Engineer: The target is an HPt domain-containing protein from Chromatiaceae: MSPNPVSQFDSLSARDEESALESAGDDAALAAELFEALIMGLPAEIESLRACLGESDWPGLAEYAHQTRGATRYCGVPALDAAIEALERAARASDPLRCSEGLAQVEVQVKRLVEP

The starting binder is a nanobody: EVQLVESGGGLVQPGRSLTLSCAASGFISMTNVMGWYRQAPGKQRELVAAIANKRTKYADSVKGRFTISRDNAKNSIYLQMNSLRPEDTALYYCARVQFDPDEPPHIVWGQGTQVTVSS

A model of the two together, with the target as the first chain:
């Protein structure tokens, strides 16, 4: 079965353990716990992003994307973090097509991360 | 800013049950991950159970015996511990992962509540 089409984010690593370790102050146990917390919390974050998109709530979408980056910036997930950053920028520009494409890409990168 | 206060520990006989409670002060997002860890004498702290919204995760050693739950109205999580064994003896900590867009994430720990399972 062929994978989804390659995107600009697919050239980034899904998981970067060295970056995660650095963000955790070289504490490997902490890095692992933070990553697990991210994985457990992502479905609820995605639901919030979808809700904002469906209501054309661009300020809400930008805020939820920003808050999600609180986790993705520090857990060694560069492809996902880049996709969420792009979604945040699209939402701040109130650009519906870019937001729809951005959320689709976020969902792709979440799957890439949790279904390796 | 979040403070976590555990309660419900005690001395019980093998095969009995206990319920641990953890009350959080301050704001808790429904998406934040909370859980229970335990540390037995001479051992490393280990995850027992975690909850994020409606998703749960358990250590293999407690699956089928322990149940984590959340009461958002009371800003609390619980650990129902059934069929307790001597190897469950430990100091049990409530924990919350704190994510913040502007600073590195960390884990907030409670002070712990002792569970002792002994004849």
């Amino acid at each position: 079965m062929s994978p989804n089409p390659v995107s600009q984010f697919d050239s980034l690593s899904a998981r970067d353990e060295e970056s995660a370790l650095e963000s955790a102050g070289d504490d490997a146990a902490l890095a692992a716990e933070l990553f697990e917390a991210l994985i457990m919390g992502l479905p609820a974050e995605i639901e919030s992003l979808r809700a904002c998109l469906g209501e054309s709530d661009w300020p809400g979408l930008a805020e939820y994307a920003h808050q999600t980056r609180g986790a993705t910036r520090y857990c060694g997930v560069p492809a996902l973090d880049a996709a969420i950053e792009a979604l945040e920028r699209a939402a701040r520009a109130s650009d519906p097509l870019r937001c729809s494409e951005g959320l689709a890409q976020v969902e792709v990168q979440v799957k890439r991360l949790v279904e390796p | 800013e979040v403070q976590l206060v555990e309660s419900g520990g005690g001395l019980v006989q093998p095969g009995r049950s206990l319920t641990l409670s953890c009350a959080a002060s301050g704001f808790i997002s429904m998406t934040n991950v909370m859980g229970w860890y335990r540390q037995a004498p001479g051992k490393q702290r280990e995850l027992v159970a975690a909850i994020a919204n409606k998703r749960t995760k358990y250590a293999d050693s407690v699956k089928g015996r322990f149940t984590i739950s959340r009461d958002n109205a009371k800003n609390s999580i619980y650990l129902q511990m059934n069929s307790l064994r001597p190897e469950d003896t430990a100091l049990y900590y409530c924990a919350r992962v704190q994510f913040d867009p502007d600073e590195p994430p960390h884990i907030v720990w409670g002070q712990g509540t002792q569970v002792t399972v002994s004849s």

Where do they meet?

Analyst: The nanobody's three CDR loops cover a mostly helical face, including the target's Glu36, Ala37, Met40 and Ala44 and the stretch from His66 to Cys75. Every structure and binding verdict here is computed, not measured. Numbering runs sequentially along each chain, without an antibody scheme. Each step is compared with the template, the best design so far.

Engineer: The binder's Pro101, in CDR3, rests against the target's His66, Gln67 and Gly70, with a backbone hydrogen bond to Arg73. What verdict would you give P101Q?

Analyst: Unfavourable; predicted binding goes down. The variant has no reliable pose, but proline's rigid ring may help shape the loop.

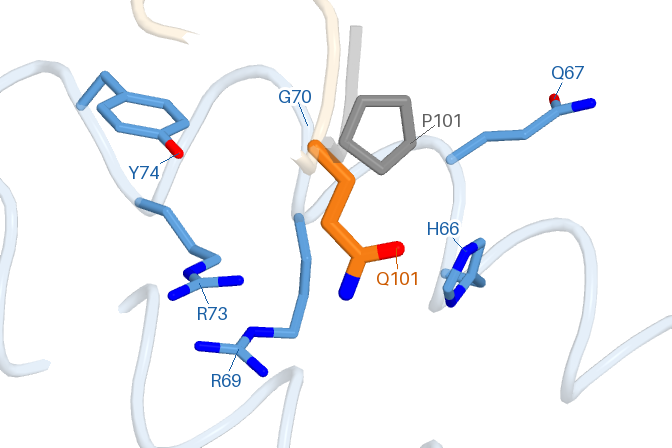
P101Q, with the old side chain gray, the new one orange, and target residues, including His66, Gly70 and Arg73, blue. Each close-up shows one of several predicted models, with close polar atoms joined by dashes; only those that persist from model to model count as bonds in the text.

Engineer: Nearby, Phe99 sits among the target's Ala37, Gly70, Ala71 and Cys75. Does F99H send binding up, down or flat?

Analyst: Down, in the prediction, with no trustworthy pose. This largely nonpolar patch probably suits phenylalanine better than a smaller, more polar ring.

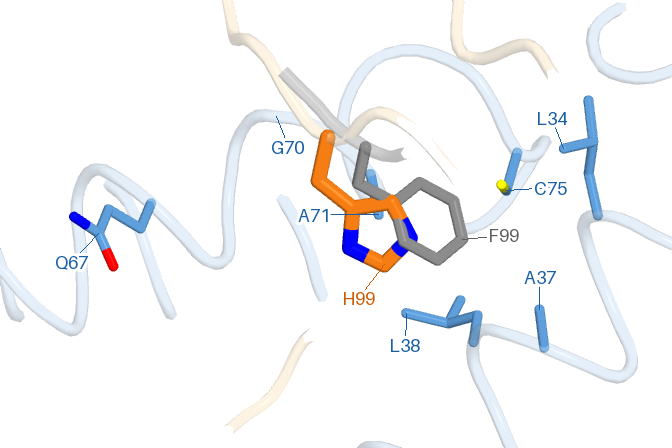
F99H with the target's Ala37, Gly70, Ala71 and Cys75.

Engineer: CDR3's Pro104 leans on the target's Tyr74. Give me a call on P104H: keep, cut or indifferent?

Analyst: Indifferent; modelled binding is flat, so proline stays. Histidine retains Tyr74 and reaches the target's Ser23, apparently to little benefit.

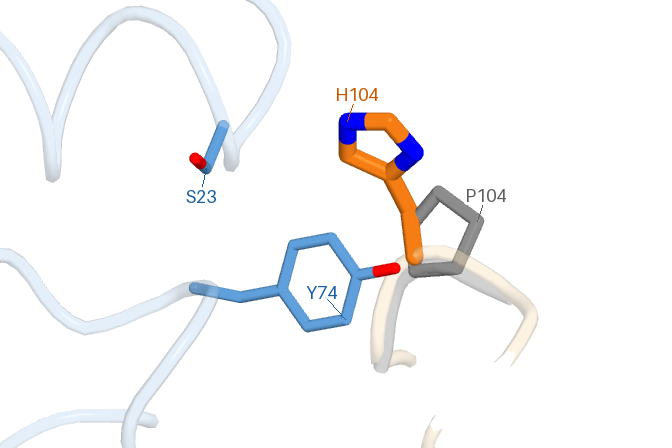
P104H with the target's Ser23 and Tyr74.

Engineer: Ala50, in CDR2, touches the target's Met40. Does A50V outperform the template?

Analyst: No, it is predicted to underperform. Its placement is uncertain, though branched valine may need more room than Met40 allows.

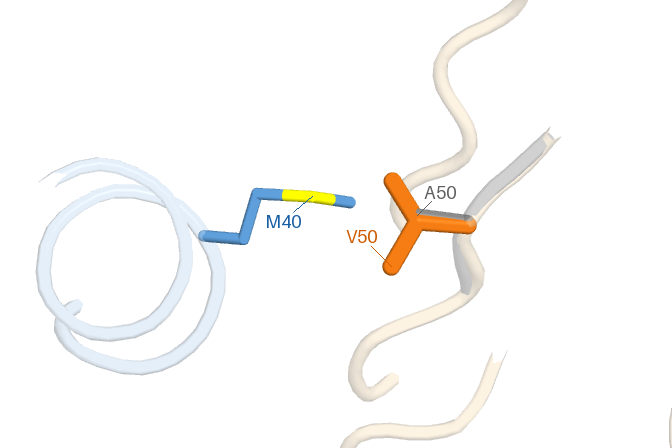
A50V, laid onto the earlier design's pose, beside the target's Met40.

Engineer: CDR2's Asn53 only grazes the target's Ala44. What is your verdict on N53D?

Analyst: Favourable; predicted binding goes up, and Asp53 enters the template. It adds negative charge but still only grazes Ala44, so the contacts don't explain the gain.

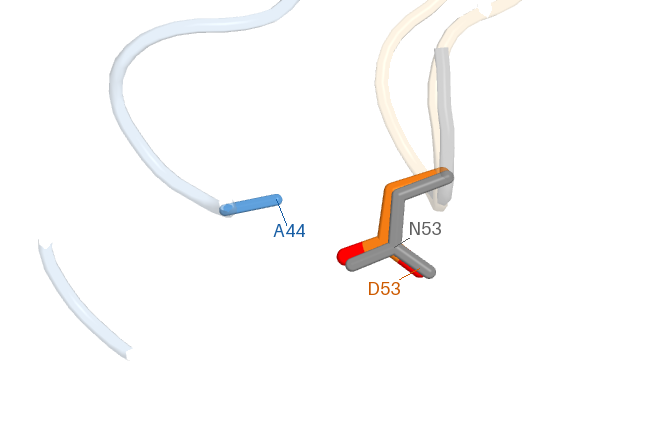
N53D beside the target's Ala44.

Engineer: Lys57, also in CDR2, forms a salt bridge with the target's Glu36 and lies against Met40. Up, down or flat for K57H?

Analyst: Far down, by the computation, with no dependable pose. Histidine is shorter and mostly uncharged, so it probably replaces neither lysine's charge pairing nor its packing.

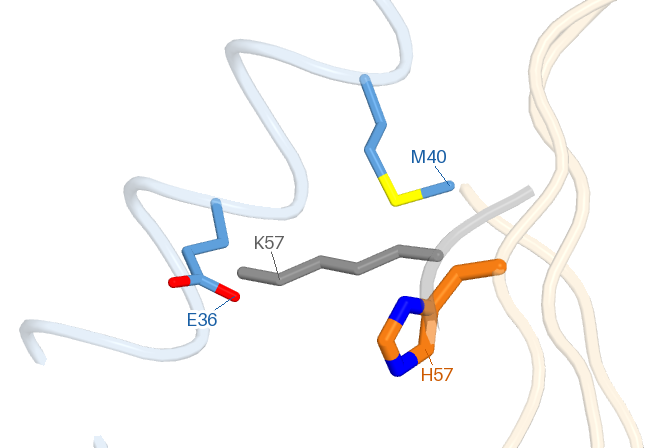
K57H with the target's Glu36 and Met40.

Engineer: In CDR1, Thr31 hydrogen-bonds to the target's Glu45. Keep, cut or indifferent on T31P?

Analyst: Indifferent; expected binding is flat, and threonine stays. Proline trades that bond for packing against the target's Gly41, Glu45 and Ala71. Elsewhere, binder Val97 gains target Leu34, while binder Pro101 loses target Gln67. These changes may cancel.

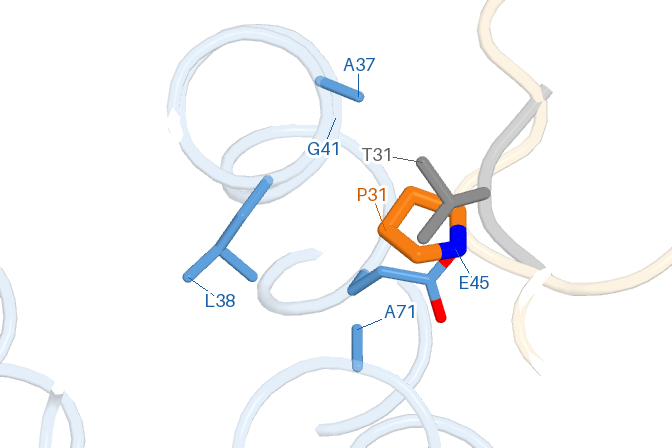
T31P with the target's Gly41, Glu45 and Ala71.

Engineer: CDR3's Glu103 just brushes the target's Tyr74. Does E103Y beat the template?

Analyst: No, predicted performance is on par. Tyrosine also just brushes Tyr74, suggesting this side chain contributes little.

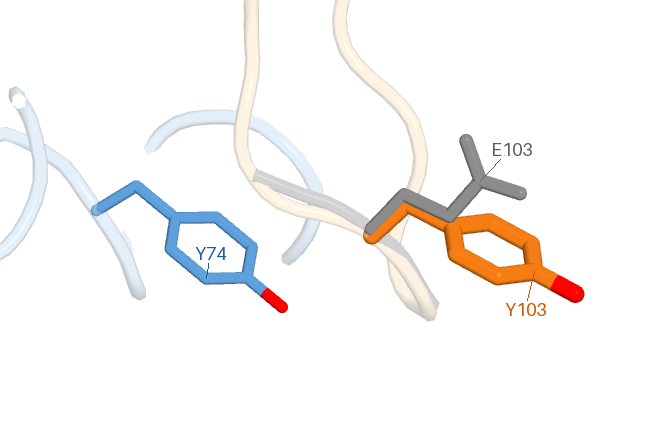
E103Y beside the target's Tyr74.

Engineer: CDR2's Thr56 has marginal contact with the target's Met40. How do you judge T56M?

Analyst: Neutral; computed binding is flat. The contact remains marginal, so methionine probably buries little extra surface.

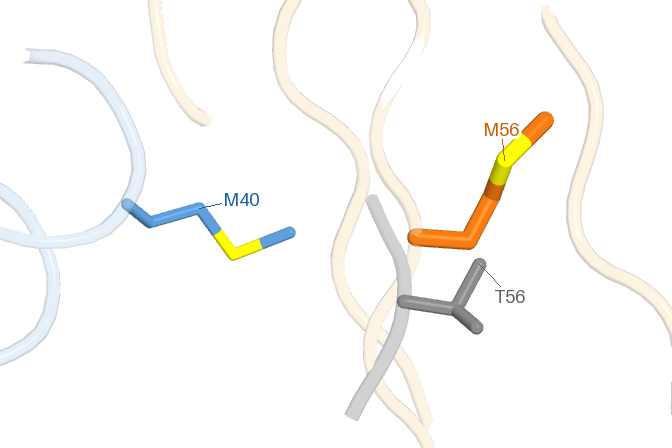
T56M beside the target's Met40.

Engineer: The binder's Met30, in CDR1, has no stable target contact. Which way does M30I move binding?

Analyst: It stays flat in the prediction, so methionine remains. Isoleucine meets the target's Tyr64 and Gln67, but binder Val33 loses target Met40, possibly offsetting that gain.

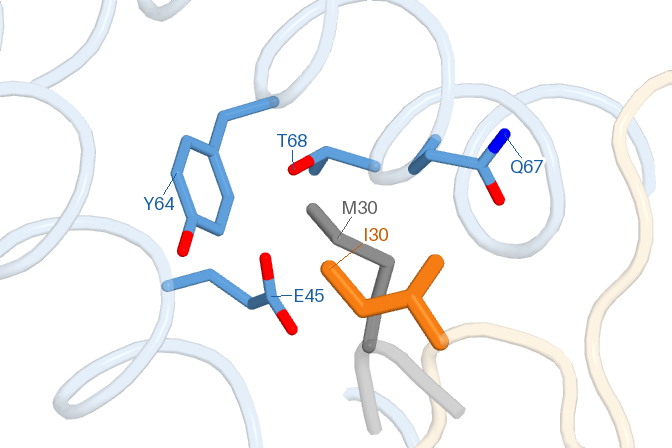
M30I with the target's Tyr64 and Gln67.

Engineer: Asp100, in CDR3, skims the target's Gly70 and Tyr74. What is your call on D100F?

Analyst: Cut; predicted binding worsens. Phenylalanine only skims the same residues, and binder Pro101 loses its contact with Gly70. The bulky ring may disturb how the loop sits.

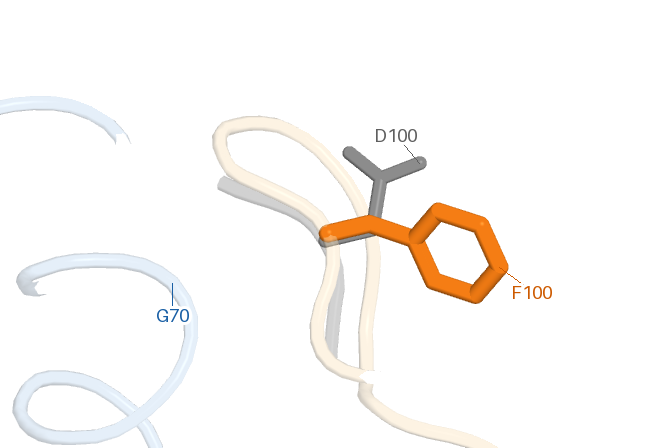
D100F beside the target's Gly70.

Engineer: CDR2's Arg55 rests on the target's Pro43. Is it correct to say R55V outperforms the template?

Analyst: Yes, it is predicted to bind better, and Val55 joins Asp53 in the template. Valine settles against the target's Met40, where a compact hydrophobic group plausibly fits better than a long, charged one.

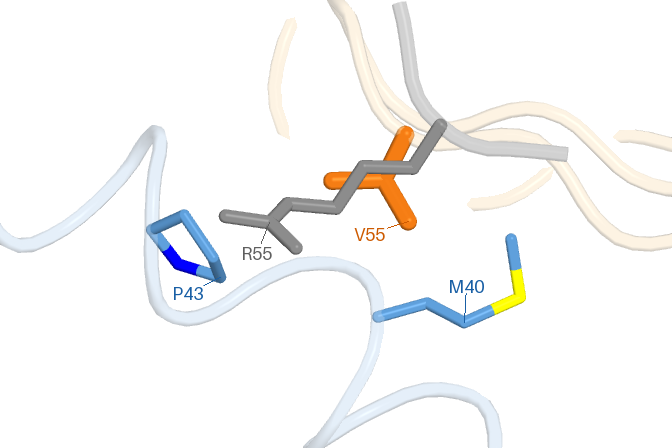
R55V with the target's Met40 and Pro43.

Engineer: On this template, Pro101 still contacts the target's His66, Gln67, Gly70 and Arg73. What verdict does P101Q get here?

Analyst: Unfavourable; modelled binding falls. Glutamine touches His66 and has backbone hydrogen bonds to the target's Arg73 and Tyr74, but loses Gln67 and Gly70. The added bond apparently cannot replace proline's fit.

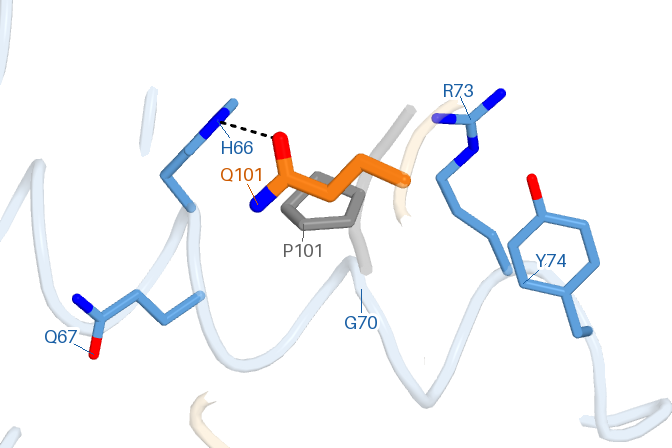
P101Q with the target's His66, Gln67, Gly70, Arg73 and Tyr74.

Engineer: P101E replaces that same proline, with the same starting contacts. Up, down or flat?

Analyst: Down, as computed. Glutamate packs against and hydrogen-bonds to the target's His66, with a backbone bond to Tyr74, but loses Gln67, Gly70 and Arg73. Binder Thr31 also loses packing against target Ala44 and Glu45, although binder Asp53 no longer sits near the like-charged target Glu47. Both replacements suggest that proline's shape helps seat the binder.

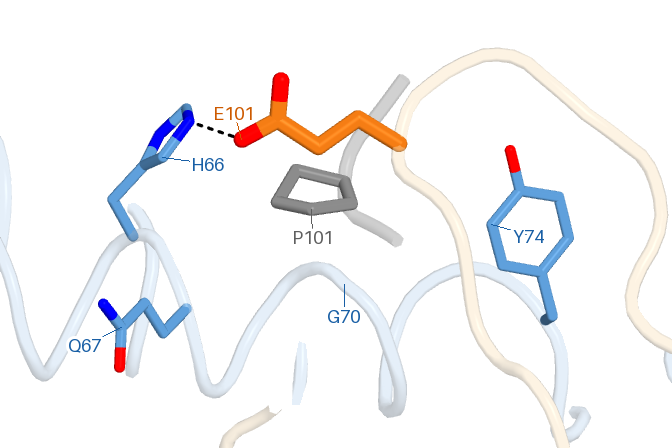
P101E with the target's His66, Gln67, Gly70 and Tyr74.

Engineer: Binder Glu103 still hardly reaches the target's Tyr74. Keep, cut or indifferent on E103S?

Analyst: Indifferent; predicted binding is flat. Serine makes equally little contact, so the charge seems dispensable.

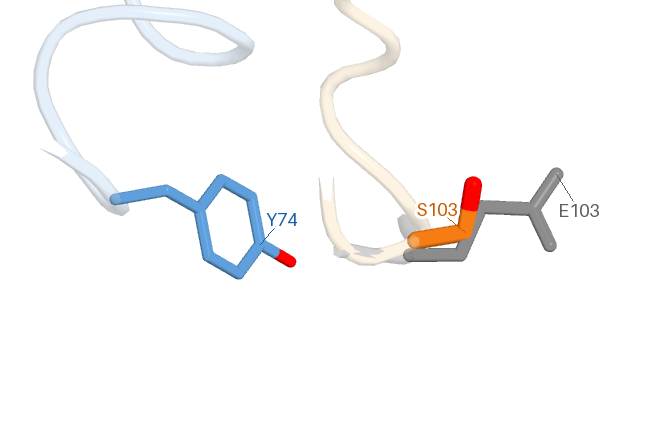
E103S beside the target's Tyr74.

Engineer: Does E103Y, replacing that same lightly engaged glutamate, outperform the current template?

Analyst: No, expected binding is again on par, and glutamate stays. Tyrosine scarcely meets the target's Tyr74, consistent with a tolerant position at the interface's edge.

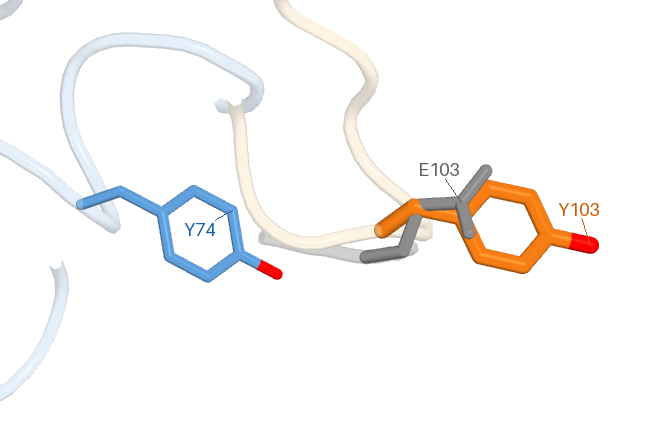
E103Y with the target's Tyr74.

Engineer: Binder Met30 still lacks a steady partner. What verdict would you give M30R?

Analyst: Favourable; predicted binding goes up, and the mutation is kept. Arginine lies against the target's Ala44, forms a salt bridge with Glu47 and hydrogen-bonds to Ser48. Its reach and charge probably supply what methionine and isoleucine cannot.

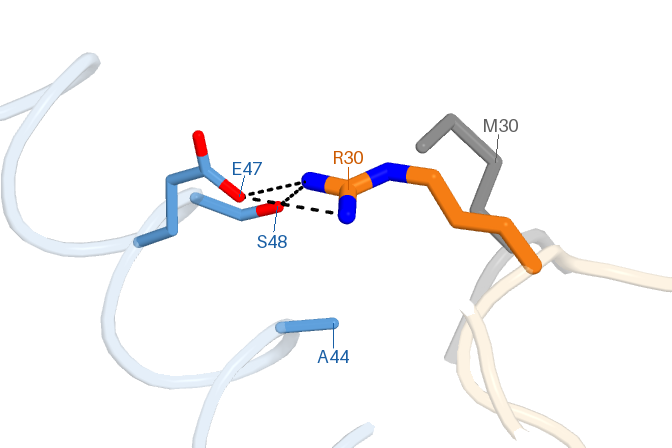
M30R with the target's Ala44, Glu47 and Ser48.

Engineer: Which design ranks best overall?

Analyst: The one carrying M30R, N53D and R55V: EVQLVESGGGLVQPGRSLTLSCAASGFISRTNVMGWYRQAPGKQRELVAAIADKVTKYADSVKGRFTISRDNAKNSIYLQMNSLRPEDTALYYCARVQFDPDEPPHIVWGQGTQVTVSS

It is predicted to bind far better than the start, with moderate confidence in the modelled interface.

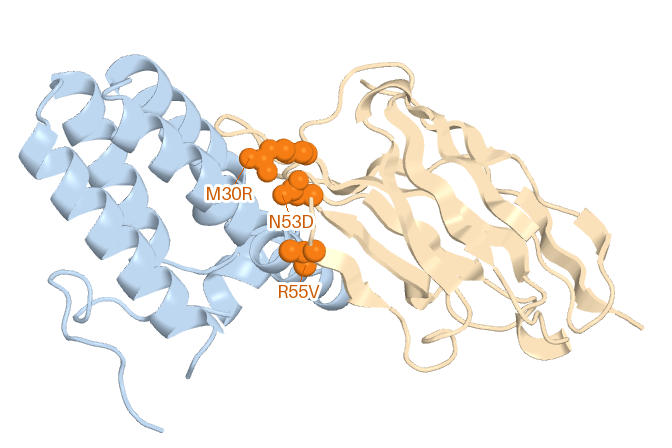
The final complex, with the target pale blue, the binder pale orange, and the side chains changed by M30R, N53D and R55V as orange spheres.

Engineer: What does this target want from a binder?

Analyst: The predictions favour a nonpolar centre flanked by complementary charges. In CDR3, they favour aromatic Phe99 against the target's Ala37, Leu38, Gly70, Ala71 and Cys75, and rigid Pro101 against its His66, Gln67 and Gly70. Around the target's Met40, they favour compact hydrophobic binder residues, notably Ala50 and Val55. Long, positive side chains at binder positions 57 and 30 pair with the target's Glu36 and Glu47, respectively. Binder Asp53 is also preferred, for unclear reasons, despite lying near Glu47.

Binder positions 31, 56, 103 and 104 tolerate the mutations tried without predicted gain. The predictions argue against glutamine or glutamate at 101, histidine at 99, added bulk at 50 or 100 and, above all, giving up the lysine at 57.